A leucine on a surface loop gave this site its character: an oily side chain near a pair of aspartates, around which the starting nanobody gathered its own hydrophobic residues. The target was a DUF7683 domain-containing protein from Flavobacterium.

Target sequence: MPYKRNNIVKIVTYIQESEYSNDLINREINCSHIPITILRTIFNNVGDDYEMFLPYEINLEKSITLNSFMNPPIMFDFSKYEYALQRYGDYEAI

Starting nanobody: QVQLVESGGGLVQAGGSLRLSCAASGSIFRILSIGWYRQAPGKQRELVAAILFDDKLVYADSVKGRFTISRDNAKNTVYLQMNSLKPGDTAVYYCNLNIKRDGRAIRYWGQGTQVTVSS

Folding the sequences together gives this model.
């Protein structure tokens, strides 16, 4: 039997809106239609995280660019929430 | 839930070293990533280094070759060894833990530890 590796079955991309004071997610906005190649141009400090599986904070400038790919546009409220881009997926547990 | 506590920050001269620790407690399973971010005044919080779910190490370009991330066998503590520090490394350093729970990525942040590098 071939050596089995952890494989990601499905990758999703969300913008997570969360409260500044805790870890609670207020909502998640699906943006899985945005290609990873576009996301890597929007976020300039990804280092060796080529698949962007780490959380990436979204500031006003990035929110404007991300919104150009959204229909309907996202109503960001930076006075109340922080936002992060999060990509993740399931993989087989070892 | 989960709590993250950073320690090891302080004031150091340029060229010096510091070692940060992040102790994690609570219900920790299905780790997506654990690592360090930093934020200087007036700037967005940025990645420094992380350990991904497959044990791959990730570094920001600005710290590569100077910083080393590691964790102990218990996987409840992550470390950041910072060598050849520069004034530009001055920031509050935050520990970050991402876990997969109930089909979602859940992020936890520590309260931060100040690192100040004087010239």
């Amino acid at each position: 039997m071939p050596y089995k590796r952890n494989n990601i079955v499905k990758i999703v991309t969300y913008i997570q809106e969360s409260e500044y004071s805790n870890d609670l997610i207020n909502r998640e906005i699906n943006c899985s239609h945005i290609p990873i190649t576009i996301l890597r141009t929007i976020f300039n400090n990804v280092g060796d995280d080529y698949e962007m599986f780490l959380p990436y904070e979204i500031n006003l400038e990035k929110s404007i660019t991300l919104n150009s790919f959204m229909n309907p546009p996202i109503m960001f409220d930076f006075s109340k929430y922080e936002y992060a881009l999060q990509r993740y997926g399931d993989y087989e547990a070892i | 839930q989960v709590q993250l506590v950073e320690s090891g920050g302080g004031l150091v001269q340029a060229g010096g070293s510091l070692r940060l620790s992040c102790a994690a407690s609570g219900s920790i399973f299905r780790i997506l990533s654990i690592g360090w971010y930093r934020q200087a005044p007036g700037k967005q919080r940025e990645l420094v280094a992380a350990i991904l779910f497959d044990d791959k190490l990730v570094y920001a370009d600005s710290v590569k070759g100077r910083f080393t991330i590691s964790r102990d066998n218990a996987k409840n503590t992550v470390y950041l060894q910072m060598n050849s520090l520069k004034p530009g490394d001055t920031a509050v350093y935050y520990c970050n833990l991402n876990i997969k729970r109930d089909g979602r990525a859940i992020r936890y942040w520590g309260q931060g530890t100040q690192v100040t590098v004087s010239s």

That leucine was the target's L54, and the aspartates were D48 and D49. Numbering runs sequentially along each chain, without an antibody scheme. Every structure and binding effect here was computed, not measured.

## Positions 31, 52 and 96

The first variant swapped I to L at position 31, L to F at 52 and N to K at 96. Predicted binding came out weaker than for the starting design, with no reliable pose. Only the binder's L52, in CDR2, had made a firm contact, against target L54. A ring may have crowded it, but no swap was tested alone.

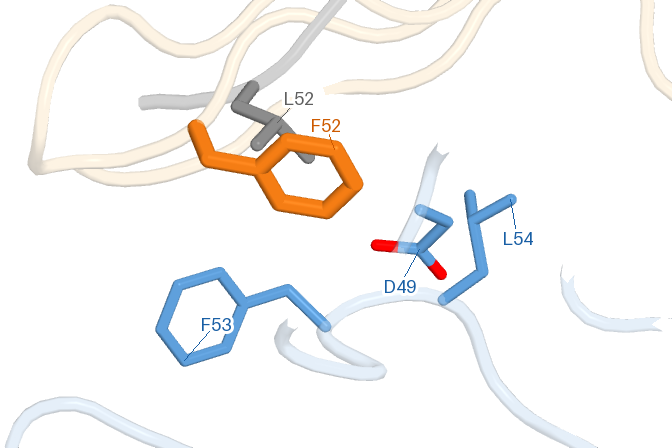
L to F at position 52 near target D49, F53 and L54, with the old side chain gray, the new one orange and target residues blue. In every panel, a dashed line is a polar contact in that particular model; the description keeps to bonds found in a majority of the models.

## Position 59

Per the model, Y to R at position 59 probably boosted affinity, making this the current lead. The CDR2 tyrosine had only grazed target G47 and D48, whereas the arginine hydrogen-bonded to D48 through its backbone. Positive charge plausibly suited this acidic loop, though no salt bridge appeared.

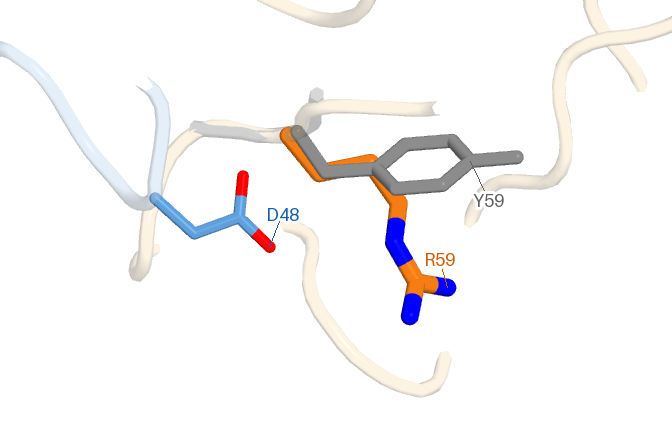
Y to R at position 59, beside target D48.

## Position 54

With D to I at position 54, the modelled binder engaged the target worse than the current lead did. The CDR2 aspartate had formed a salt bridge with target R5, which isoleucine could not do. Without a dependable pose, it was unclear whether charge or shape was responsible.

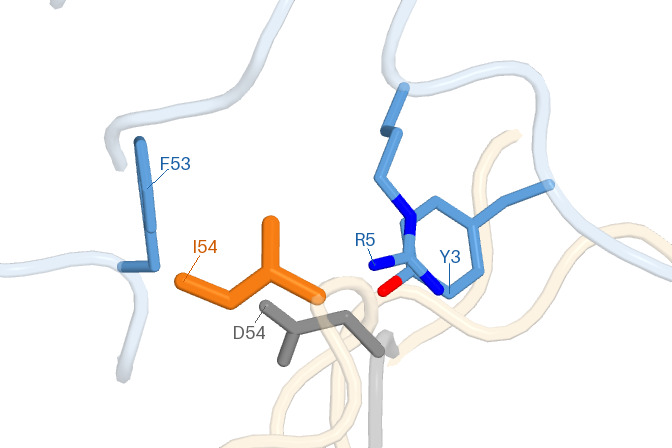
D to I at position 54, near target Y3, R5 and F53.

## Position 98

Next came N to H at position 98, in CDR3. Predicted binding suffered, and no convincing pose emerged. The asparagine had hydrogen-bonded to target Q86, and the bulkier histidine ring may have fitted that spot poorly.

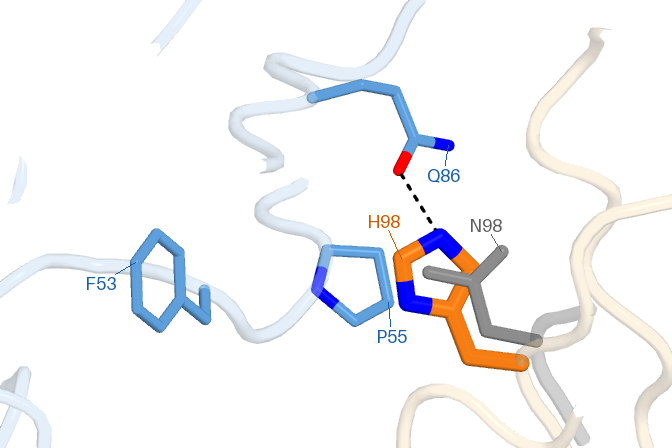
N to H at position 98, near target F53, P55 and Q86.

## Position 57

With L to R at position 57, computed binding fell below the current lead's. Both CDR2 side chains merely brushed target D48, so the contacts did not explain the drop.

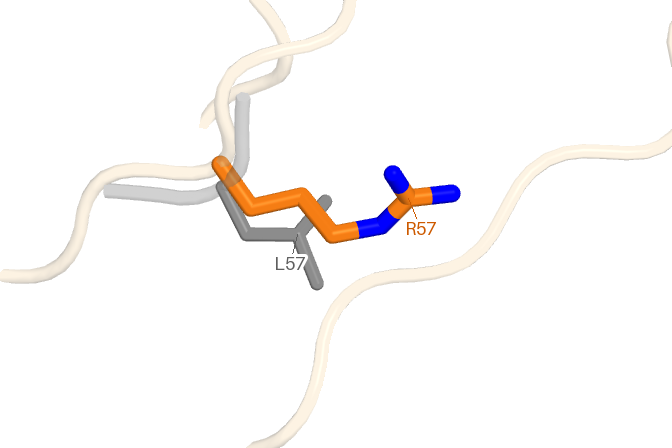
L to R at position 57, with no target residue close enough to draw.

## Positions 52, 54 and 58

Swapping L to N at position 52, D to N at 54 and V to W at 58 probably lowered affinity sharply, according to the model, which found no reliable pose. Binder L52 had rested on target L54, D54 had paired with target R5, and V58 had lain against target D48 and D49. Lost hydrophobicity, lost charge or added bulk could each have contributed.

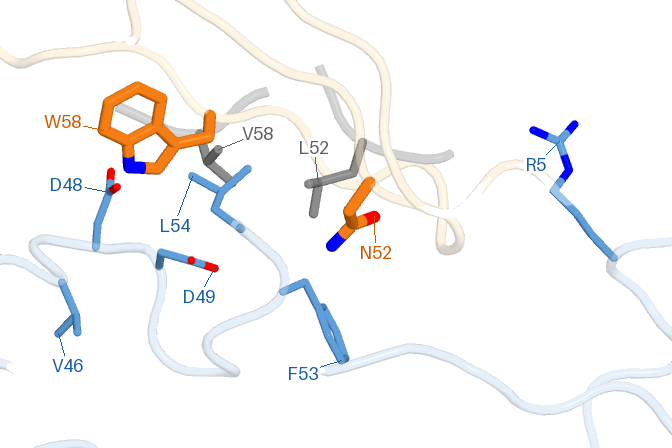
V to W at position 58 and L to N at 52, near target D48, D49, F53 and L54.

## Position 104

With R to I at position 104, the predicted hold on the target was weaker than the current lead's. The CDR3 arginine had leaned on target I25 and E28, forming a salt bridge with the glutamate. Isoleucine hardly reached either, suggesting that length and charge helped here.

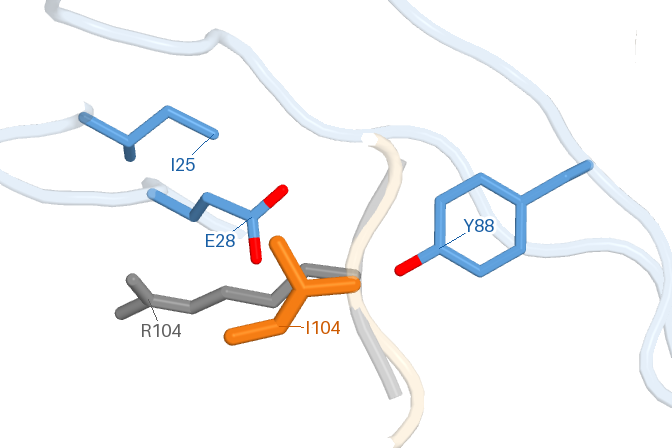
R to I at position 104, near target I25, E28 and Y88.

## Positions 33 and 98

This variant combined S to D at position 33 with N to H at 98. The prediction was a severe loss of binding, with no trustworthy pose. The histidine had already been unfavorable alone. Replacing the CDR1 serine, which skimmed target L54 and P55, may have added the cost of a charge beside nonpolar surface.

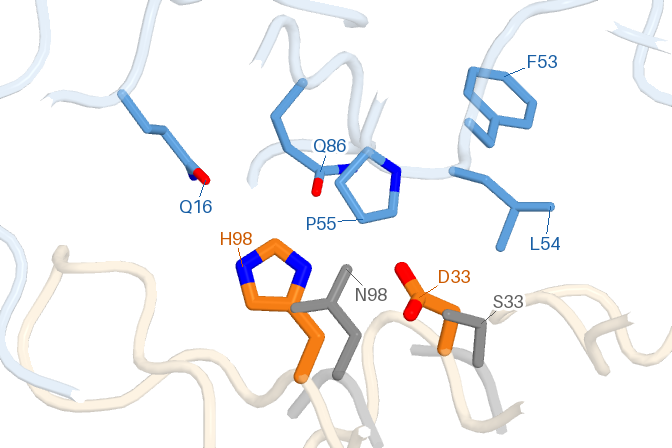
N to H at position 98 and S to D at 33, near target L54, P55 and Q86.

## Positions 100 and 106

With K to N at position 100 and I to L at 106, predicted binding roughly equalled the current lead's, so neither swap was kept. In CDR3, the lysine's packing on target Y88 and hydrogen bond to the G89 backbone were lost, while position 106 still just grazed target I25. New framework contacts with target P55 and N45 may have compensated.

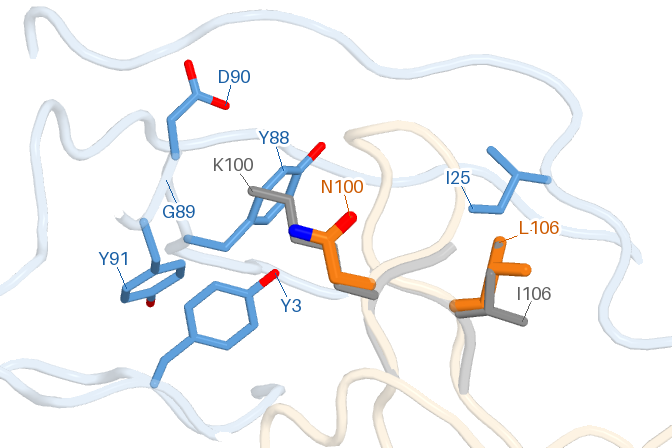
K to N at position 100 and I to L at 106, near target I25, Y88 and G89.

## Positions 29, 30 and 108

Per the model, F to S at position 29, R to N at 30 and Y to K at 108 together probably raised affinity, and all three entered the current lead. In CDR1, position 29 stayed out of steady contact and position 30 lost its packing on target Y3. In CDR3, where the tyrosine had lacked a steady partner, the lysine made a salt bridge with target D23. That pairing was a plausible but unisolated cause.

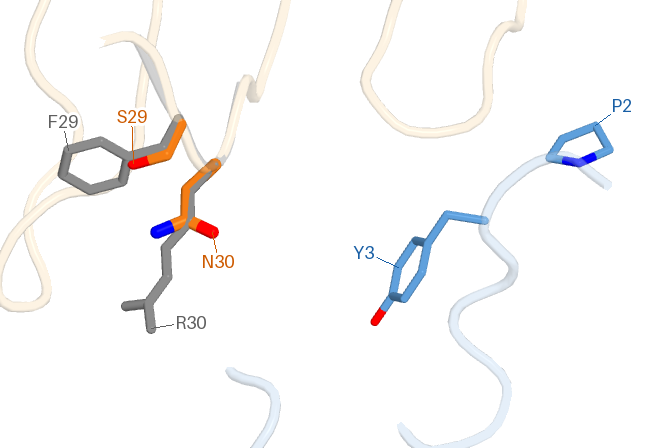
R to N at position 30 and F to S at 29, near target P2 and Y3.

## Positions 52, 54 and 103

With L to K at position 52, D to G at 54 and G to D at 103, the modelled binder engaged the target about as well as the current lead, which stayed. The lysine traded packing on target L54 for a salt bridge with D49. Position 54 had no steady contact before or after, and position 103, in CDR3, lost its backbone hydrogen bond to target Y88. Gains and losses apparently balanced.

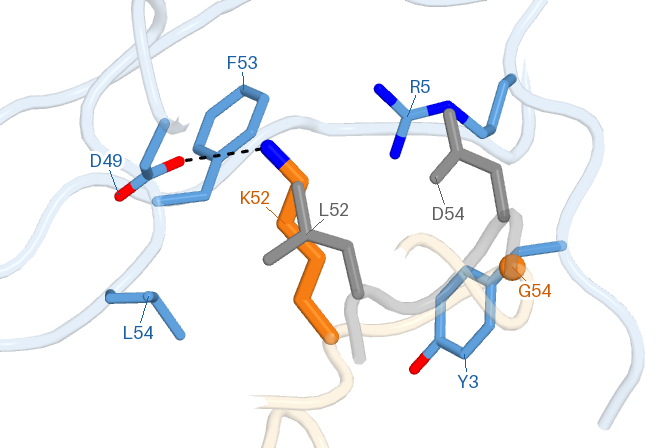
L to K at position 52 and D to G at 54, near target R5, D49 and L54.

## Positions 50, 98 and 103

The swaps here were A to Y at position 50, N to S at 98 and G to R at 103. Computed binding was greatly impaired, and the pose was uncertain. Binder A50 had sat against target L54, while N98 and G103 had hydrogen-bonded to target Q86 and Y88. Large side chains replacing alanine and glycine may have lacked room, though the serine could also have mattered.

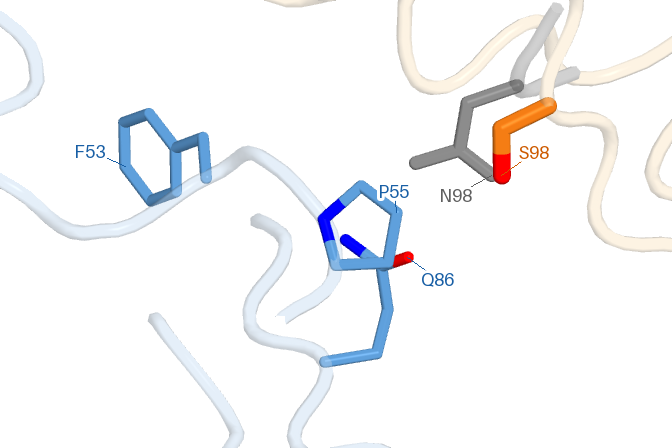
N to S at position 98, near target F53, P55 and Q86.

## Positions 54, 58 and 107

With D to H at position 54, V to F at 58 and R to F at 107, predicted binding came out far weaker than the current lead's, without a reliable pose. The CDR3 arginine had hydrogen-bonded to target Q16 and S18, which a phenylalanine side chain could not do. A ring at 58 may also have crowded target D48 and D49. The aspartate had no steady contact to lose.

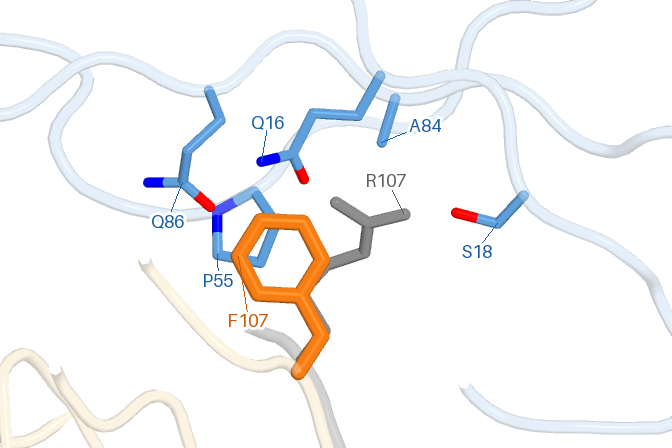
R to F at position 107, laid onto the earlier design's pose, near target Q16, S18 and P55.

## Position 58

By the model's reckoning, V to I at position 58 probably improved affinity, giving a new current lead. Isoleucine kept valine's packing on target D48 and D49 and also reached L54. One extra carbon seemed to fill the space beside that leucine.

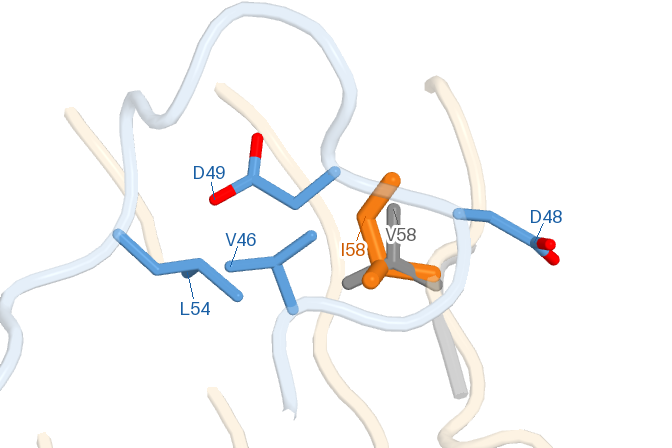
V to I at position 58, beside target D48, D49 and L54.

## Positions 58 and 99

With I to V at position 58 and I to L at 99, predicted engagement was poorer than for the current lead. Position 58 lost touch with target L54, consistent with the previous variant. Neither CDR3 residue at 99 made steady contact, but the pose shifted and framework hydrogen bonds to target P55 and N59 disappeared, so valine may not have been the whole cause.

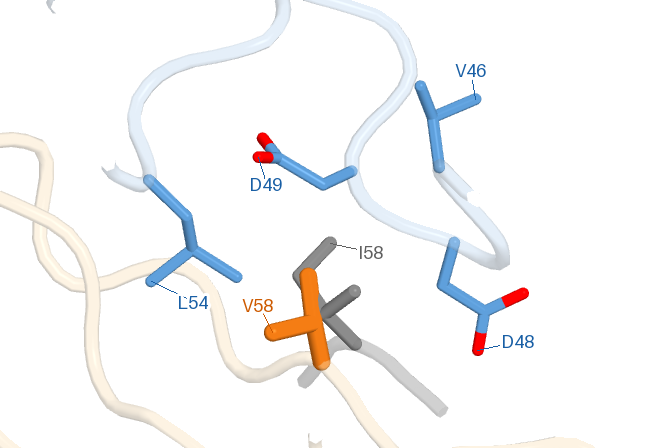
I to V at position 58, beside target D48, D49 and L54.

## Positions 54 and 106

The binder took D to W at position 54 and I to Y at 106. Predicted binding improved, and both swaps were kept. The aspartate, which in the current lead had paired with target R5, gave way to a tryptophan nestled against target Y3, I8, F53 and Y91. The tyrosine lay on target D23 and L24, where isoleucine had only brushed I25. Broader packing at either site could explain the gain.

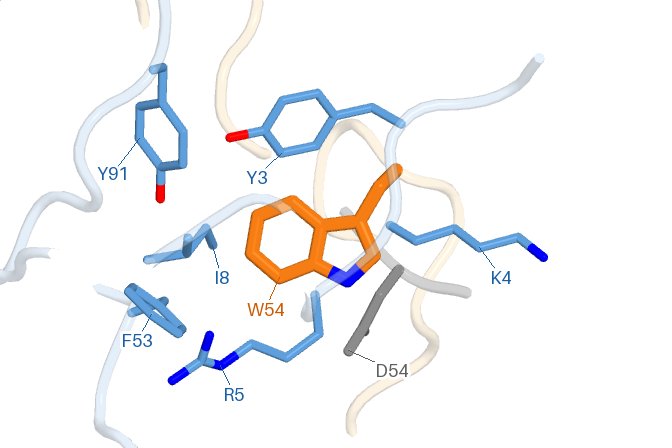
D to W at position 54, among target Y3, I8, F53 and Y91.

## What the predictions favor

That variant was the best overall, with a confidently modelled interface and far stronger predicted binding than the start. It carried S29, N30, W54, I58, R59, Y106 and K108.

Final nanobody: QVQLVESGGGLVQAGGSLRLSCAASGSISNILSIGWYRQAPGKQRELVAAILFWDKLIRADSVKGRFTISRDNAKNTVYLQMNSLKPGDTAVYYCNLNIKRDGRAYRKWGQGTQVTVSS

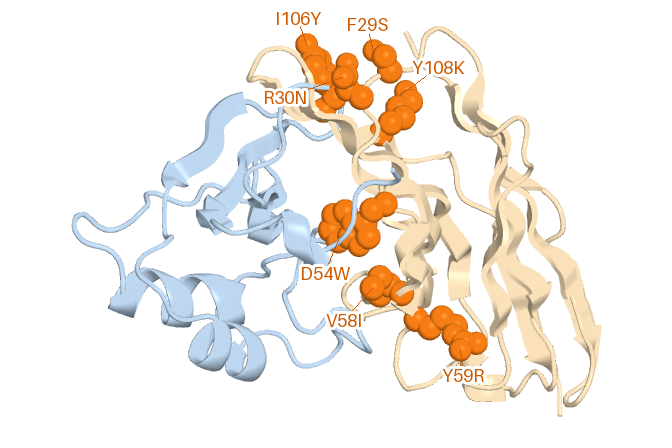
The final complex, with the target pale blue, the binder pale orange and side chains that differ from the start as orange spheres.

The predictions favor small or medium aliphatic side chains around target L54, supplied by binder L47, A50, L52 and especially I58. At the target's acidic residues they favor basic ones: binder R59 and K64 near D48, K108 at D23, and R104 toward the I25 and E28 region. Polar N98 and R107 belong near target P55 and Q86, and the framework's Y37, Q44, R45 and E46 provide further polar contacts.

Aromatics were favored as a pair, with binder W54 on the target's Y3, F53 and Y91 patch and binder Y106 beside target L24. The predictions argue against isoleucine at binder positions 54 or 104, arginine at 57 and histidine at 98. Rings at 50, 52, 58 or 107 also look risky, although they were only tried alongside other swaps.